# A nanobody against a Bacteroidota response regulator receiver

The target's only tryptophan begins a strand that runs through the binding site, with a helix on either side. The target is a response regulator receiver protein from Bacteroidota, possibly a single domain of it, and the binder is a nanobody.

Target sequence: MKEVSILYICRNADIVDTMVRVINKTENWKGVGVQTDDQAMEIFSENNFDIILLGSGIEDASEKRLRSYFTSRCEDVIVIQHYGGGSGLLQTEILQALSQKE

Starting nanobody: QVKLQESGGGLVQPGGSLRLSCASSVPVSSLILMGWYRQAPGKQRELVAGIFKRGKTDYADSVKGRFTISRDDAKNTVFLQMNSLTTEDTAVYYCNAILLGSKDSGYYWGQGTQVTVSS

Structure prediction before any mutation:
């Protein structure tokens, strides 16, 4: 079974809590989440992630800084802007991104 | 499953100090990030302080210089030393932990402990 490690980033702690629970409902997916750019960069530097999900509300400058940080350290990481919607839409977005990477 | 239990909250006068504790059911050294959040009535839960697996700390601007987060691996406990308290620090304080493990990953909360700063 293929495991997928996912880091979710959103400024609202309650939304992070909800999204991490949604992600972890899918078998073989491991989701964690943080609120700040510094938290995201520190955790990414110490752990391996396949997918980074940027939640709504992430400022343009932060998105550019985060994307540059992640891709400079891991060529294979996939960064996705998540607009919301149900767990089915999230799952489809992630699966599509993983299939195109191959 | 990570279980977190906060303690040390209470009523304190402005200018006073409190030390919060968060006991973890798993080794705190295995958690990639532990931290304290707080929520005042009618407000969103906000980050207060965090401590990463390797010991780097992070603080909200509003508490820098007054609060100190620390970790005791032998006690499986994270602490928040709160000094120079003001009424604006009144909130329920929640311990939070992030586990990224081979069989379990997640974002875990304690039940919270009330801190009330009042003269």
């Amino acid at each position: 079974m293929k495991e997928v490690s996912i880091l979710y980033i959103c400024r609202n702690a309650d939304i992070v809590d909800t999204m991490v629970r949604v992600i972890n409902k899918t078998e073989n997916w491991k989701g964690v989440g943080v609120q700040t750019d510094d938290q995201a960069m520190e955790i990414f530097s110490e752990n391996n992630f396949d997918i980074i999900l940027l939640g709504s509300g992430i400022e343009d400058a932060s998105e550019k800084r985060l994307r540059s940080y992640f891709t400079s350290r891991c060529e294979d990481v996939i960064v996705i802007q998540h607009y919301g919607g149900g767990s089915g839409l999230l799952q489809t977005e992630i699966l599509q991104a993983l299939s195109q990477k191959e | 499953q990570v279980k977190l239990q906060e303690s040390g909250g209470g009523l304190v006068q402005p200018g006073g100090s409190l030390r919060l504790s968060c006991a973890s059911s798993v080794p705190v050294s295995s958690l990639i990030l532990m931290g304290w959040y707080r929520q005042a009535p009618g407000k969103q839960r906000e980050l207060v302080a965090g401590i990463f697996k390797r010991g780097k700390t992070d603080y909200a601007d509003s508490v820098k210089g007054r609060f100190t987060i620390s970790r005791d691996d032998a006690k499986n406990t994270v602490f928040l030393q709160m000094n120079s308290l003001t009424t604006e620090d009144t909130a329920v304080y929640y311990c939070n932990a992030i586990l990224l493990g081979s069989k379990d990953s997640g974002y875990y909360w304690g039940q919270g402990t009330q801190v009330t700063v009042s003269s």

Every structure and change in binding described here comes from computation, not experiment. Numbering is sequential along each chain rather than by an antibody scheme, and all mutations are in the nanobody.

## Step 1: glutamate in place of Ser105, phenylalanine in place of Gly106

This pair is predicted to be severely damaging. In CDR3, Ser105 lies against target Lys30 and makes a backbone hydrogen bond with target Asn24, while Gly106 grazes the surface nearby. The mutant cannot be placed reliably. Crowding is plausible, but neither mutation can be singled out.

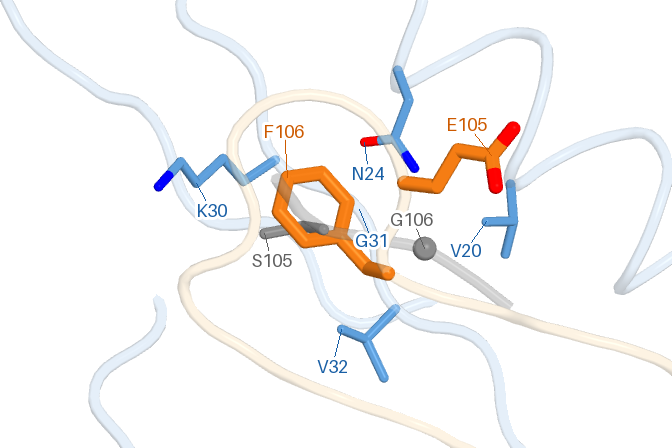
Phenylalanine in place of Gly106 and glutamate in place of Ser105 near target Asn24 and Lys30, with old side chains gray, new ones orange and target residues blue. The close-ups each come from a single predicted structure, whose polar contacts are dashed; the text counts only contacts that most of the models share.

## Step 2: glutamate in place of Phe52, arginine in place of Tyr107

The mutant badly underperforms in silico. Phe52 in CDR2 covers target Gln39, Glu42 and Ile43 on one helix. Tyr107 in CDR3 covers target Val16, Asp17 and Val20 on the other and hydrogen-bonds to target Gln35. With both rings exchanged for charges, no credible binding arrangement emerges, probably because partly hydrophobic patches lose their cover.

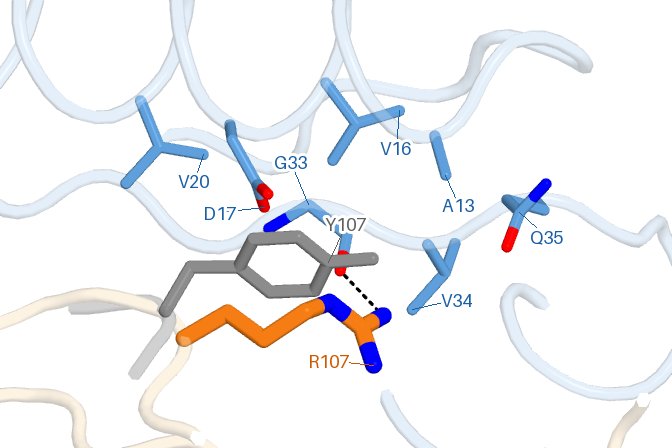
Arginine in place of Tyr107, with target Val16, Asp17, Val20 and Gln35.

## Step 3: glutamine in place of Ile98

The mutation is predicted to be advantageous and enters the running best. Ile98 in CDR3 simply rests on target Val32, whereas glutamine hydrogen-bonds to the backbone of target Gly33. Satisfying an exposed strand backbone likely explains the gain, though other contacts shift too. Nanobody Ile32 reaches target Val32 and Asn47, and Asp58 bonds to target Thr36, while Leu33 loses its packing and Tyr37 its hydrogen bond.

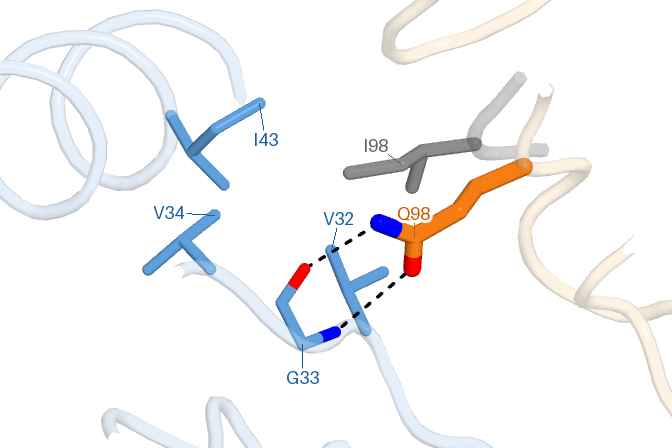
Glutamine in place of Ile98, with target Val32, Gly33 and Val34.

## Step 4: aspartate in place of Gly101, valine in place of Gly106

Together these underperform in silico. Aspartate only brushes target Lys30, as glycine did, and forms no salt bridge. Valine gives up the faint contact with target Asn24, and Ser105 loses its backbone bond to that residue. The new side chains may distort CDR3 while offering nothing in return.

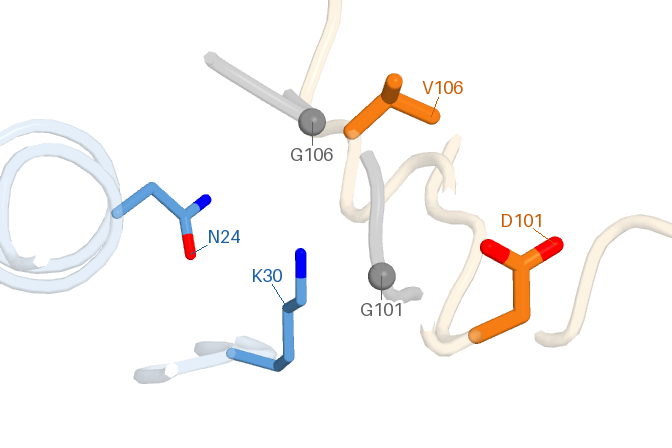
Aspartate in place of Gly101 and valine in place of Gly106, with target Asn24 and Lys30.

## Step 5: arginine in place of Lys53, asparagine in place of Lys56

The prediction for this CDR2 pair is damaging. Lys53 hardly reaches the target, and arginine adds a hydrogen bond to target Asn47. Asparagine still lies against target Glu42 but trades a salt bridge for a neutral hydrogen bond, which may be the cost.

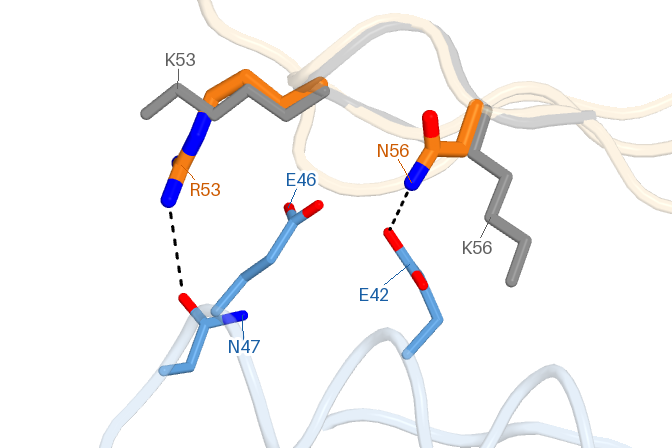
Asparagine in place of Lys56 and arginine in place of Lys53, with target Glu42, Glu46 and Asn47.

## Step 6: glycine in place of Phe52

Glycine underperforms in silico. The ring's packing on target Gln39, Glu42 and Ile43 shrinks to a trace of contact with Glu42, and the Lys56 salt bridge also goes. Since this is a single mutation, it shows that Phe52 matters, probably by covering the helix and steadying CDR2.

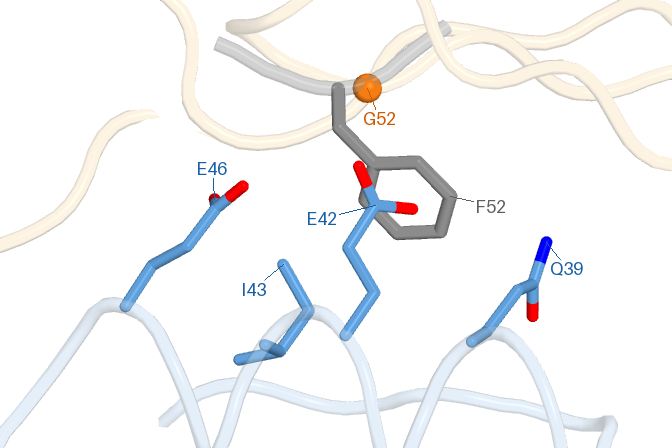
Glycine in place of Phe52, with target Gln39, Glu42 and Ile43.

## Step 7: valine in place of Ile32, threonine in place of Gly101

Both are carried forward, as the pair outperforms the running best in silico. In CDR1, the shorter valine keeps target Ile43 but releases target Val32 and Asn47. Threonine turns a glancing contact with target Lys30 into a backbone hydrogen bond. Meanwhile Gln98 settles onto target Val32 and Leu100 onto target Asn47 and Phe49, although Ser105 loses its backbone bond. CDR3 seems better seated, with the credit undivided between the mutations.

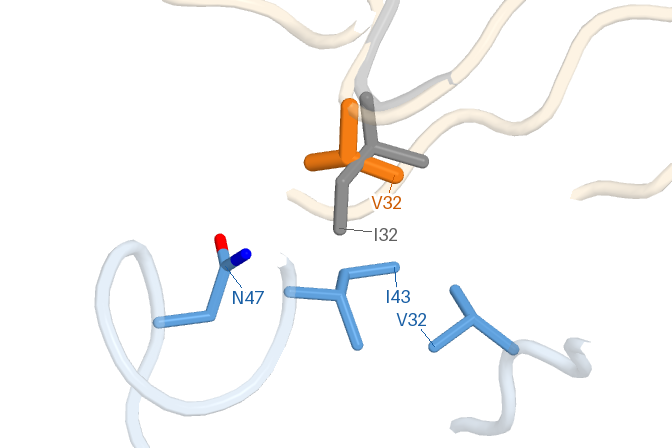
Valine in place of Ile32, with target Val32, Ile43 and Asn47.

## Step 8: alanine in place of Phe52, valine in place of Leu100

These truncations are predicted to be damaging. Alanine merely skims the helix that Phe52 covered. Leu100 spans target Lys30, Val32, Asn47 and Phe49, but valine reaches only Lys30. The backbone bonds from Thr101 and Ser102 to target Lys30 vanish, as does the Lys56 salt bridge. Losing the ring could suffice, so valine's share is uncertain.

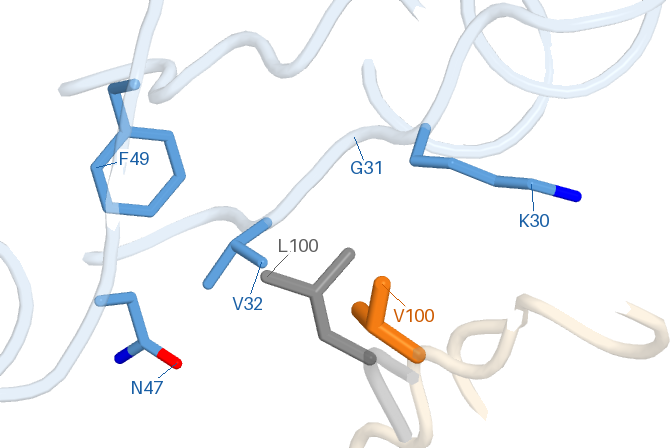
Valine in place of Leu100, with target Lys30, Val32, Asn47 and Phe49.

## Step 9: arginine in place of Lys53

On its own, arginine is predicted to be tolerated, and the running best stands. It again replaces marginal contacts with a hydrogen bond to target Asn47, to no evident benefit. That points toward Asn56 as the liability in step 5, although the background has since changed.

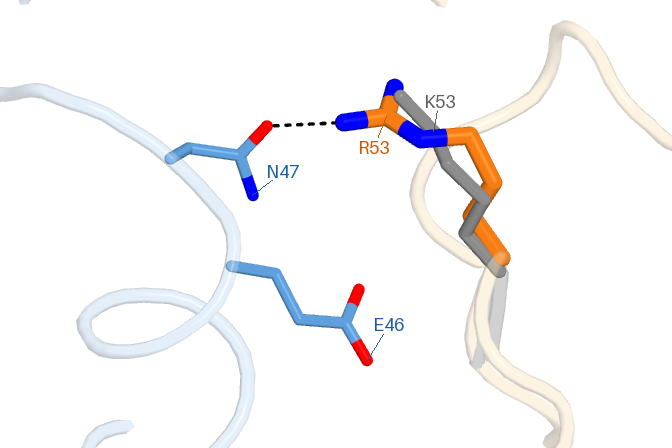
Arginine in place of Lys53, with target Glu46 and Asn47.

## Step 10: histidine in place of Gln98, methionine in place of Leu99

In silico, this combination underperforms by a wide margin. Histidine keeps the bond to the target Gly33 backbone but loses glutamine's packing on target Val32. Methionine loses leucine's light touch on the same residue. The contacts hardly explain so large a drop; an altered CDR3 shape is possible.

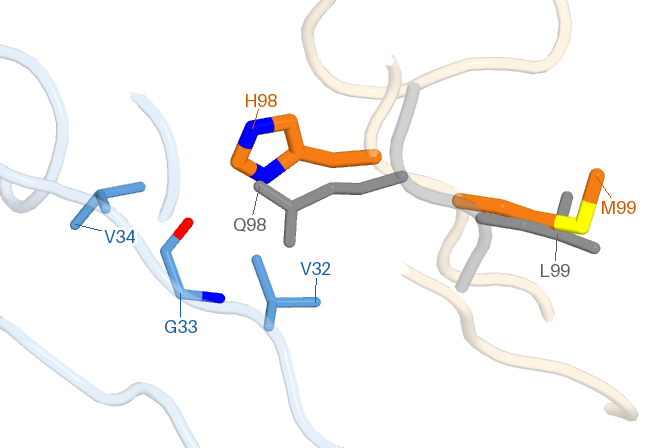
Histidine in place of Gln98 and methionine in place of Leu99, with target Val32 and Gly33.

## Step 11: serine in place of Asp58, glutamate in place of Asp104

The pair is predicted to be advantageous and joins the running best. Asp58 in CDR2 by now only grazes target Thr36 and Gln39, whereas serine hydrogen-bonds to Gln39. Lys53 gains a backbone bond with target Glu46, and the Lys56 salt bridge proves expendable here. Position 104 stays marginal beside target Lys30. Removing a charge near an acidic helix may be what helps, but serine is not tested alone.

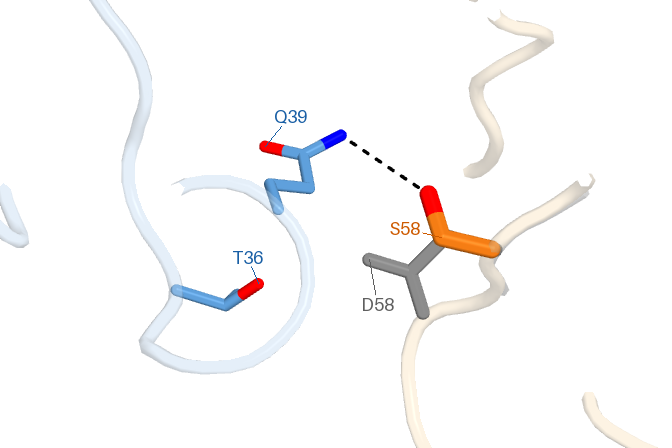
Serine in place of Asp58, with target Thr36 and Gln39.

## Step 12: alanine in place of Ser105

Alanine is predicted to be tolerated, without displacing the running best. It preserves the packing on target Lys30 and gives up serine's hydrogen bond to target Asn24, which therefore seems to contribute little.

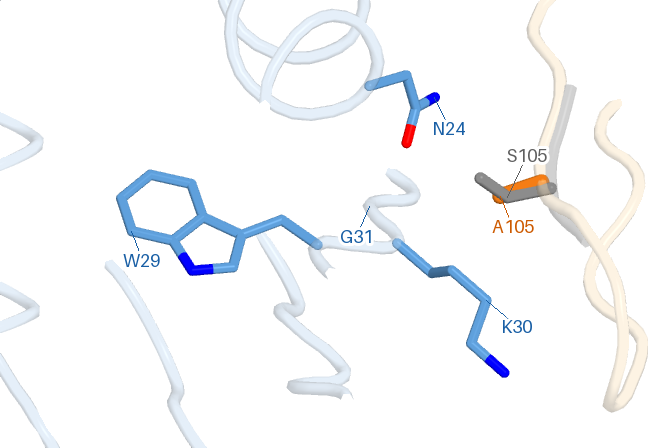
Alanine in place of Ser105, with target Asn24 and Lys30.

## Step 13: alanine in place of Val32, tyrosine in place of Arg54

The pair is neutral in silico and is not kept. Nanobody Val32 is already peripheral, and alanine remains so. Tyrosine lies against target Glu46 just as arginine does, suggesting that charge is unnecessary there. New packing by Leu33 and Phe52 may offset the lost Lys53 backbone bond.

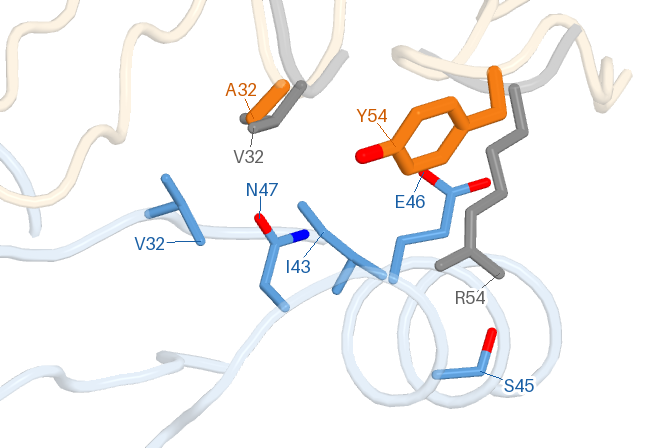
Alanine in place of Val32 and tyrosine in place of Arg54, with target Ile43 and Glu46.

## Step 14: leucine in place of Phe52, asparagine in place of Tyr107

A heavily damaging effect is predicted. Leucine holds target Glu42 and Ile43 but misses Gln39. Asparagine hydrogen-bonds to target Asp17 and keeps target Val20, yet leaves Val16 uncovered. The Lys53 backbone bond also goes. One new polar contact apparently cannot replace two broad rings.

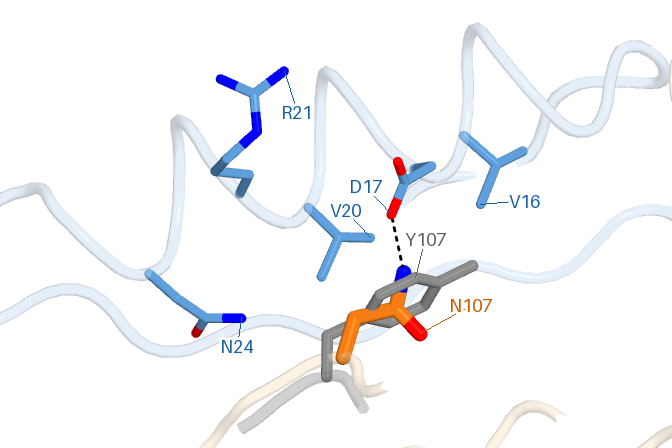
Asparagine in place of Tyr107, with target Val16, Asp17 and Val20.

## Step 15: lysine in place of Ser58

Lysine underperforms serine in silico. It abandons the hydrogen bond to target Gln39 and lies against target Asp38 without forming a salt bridge. A short polar group appears to suit this spot better than a long charged one, even beside an acid.

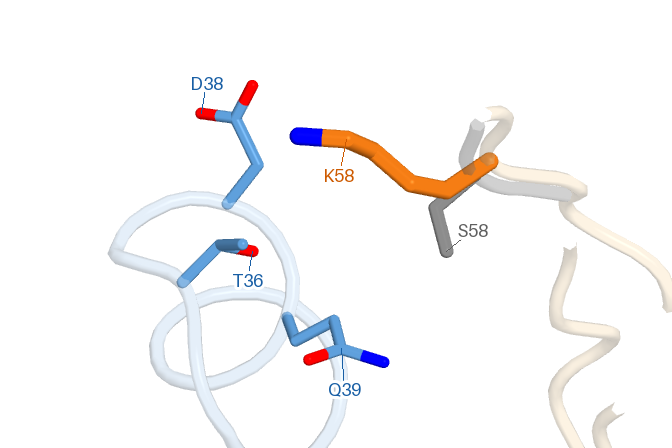
Lysine in place of Ser58, with target Asp38 and Gln39.

## Step 16: proline in place of Arg54, asparagine in place of Tyr107

The design falls far behind in silico. Proline loses arginine's contact with target Glu46, and the Lys53 backbone bond disappears. Asparagine again bonds to target Asp17 while uncovering Val16, and a new salt bridge from framework Arg45 to target Asp14 does not compensate. Loss of Tyr107 is common to three large drops, though always alongside another mutation.

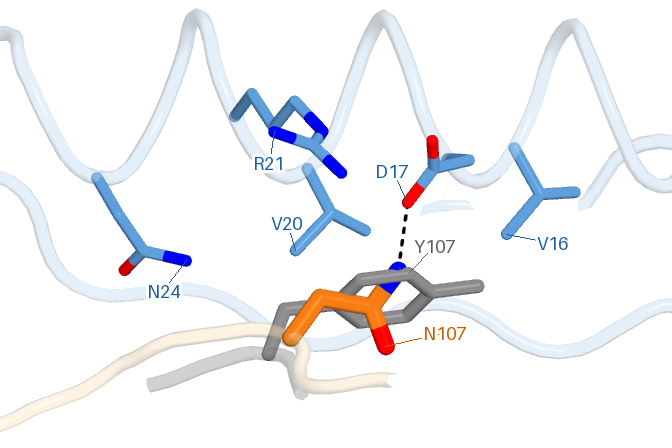
Asparagine in place of Tyr107, with target Val16, Asp17 and Val20.

## Step 17: isoleucine in place of Leu100, glutamate in place of Ser102

These mutations are predicted to be tolerated, leaving the running best unchanged. Isoleucine retains target Lys30 and Val32 while releasing Asn47 and Phe49, so those outer contacts may be dispensable. Glutamate keeps serine's bond to target Lys30, understandably for an interaction involving backbone.

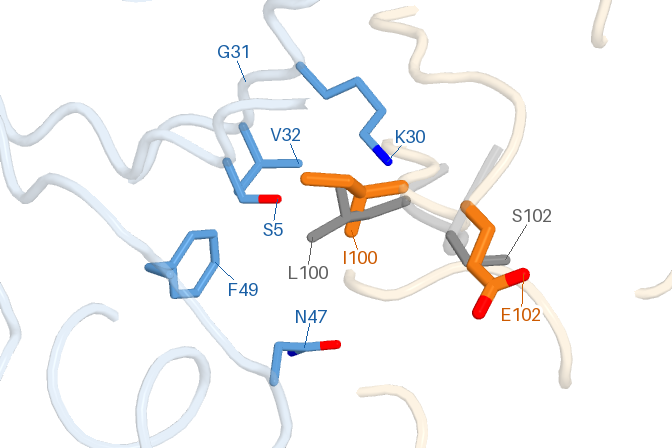
Isoleucine in place of Leu100 and glutamate in place of Ser102, with target Lys30, Val32, Asn47 and Phe49.

## What this target wants

The best design comes from step 11 and carries Val32, Ser58, Gln98, Thr101 and Glu104. It far outperforms the starting nanobody in silico, with a confidently modelled interface.

Final nanobody: QVKLQESGGGLVQPGGSLRLSCASSVPVSSLVLMGWYRQAPGKQRELVAGIFKRGKTSYADSVKGRFTISRDDAKNTVFLQMNSLTTEDTAVYYCNAQLLTSKESGYYWGQGTQVTVSS

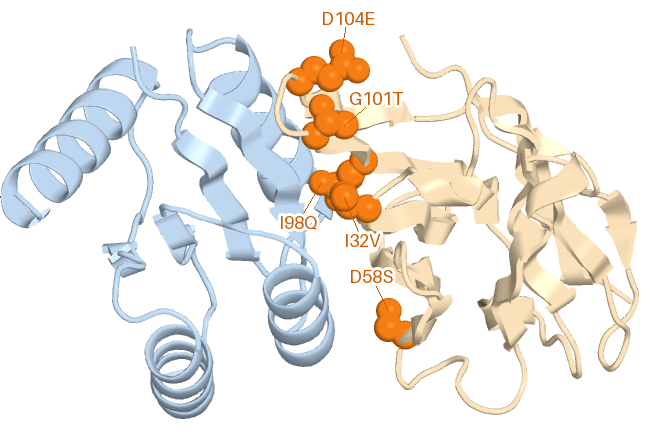
The whole final complex, with the target pale blue, the nanobody pale orange and side chains that differ from the start as orange spheres.

The predictions favor a CDR3 that follows the target's strand. Gln98 bonds to the target Gly33 backbone while covering target Val32, leucine or isoleucine at 100 adds packing, and positions 101 and 102 make backbone bonds with target Lys30. Each flanking helix appears to want an aromatic ring: Phe52 over target Gln39, Glu42 and Ile43, and Tyr107 over target Val16, Asp17 and Val20. A small polar side chain at 58 suits target Gln39.

Nanobody positions 32, 53, 54, 102 and 105 accept some variation, and extra hydrogen bonds at the rim do not guarantee better predicted binding. The predictions argue against shrinking or charging either ring and against lysine at 58. More tentatively, since these come only in paired mutations, they also disfavor bulk at Gly106, proline at 54, asparagine at 56 and replacing Gln98 together with Leu99.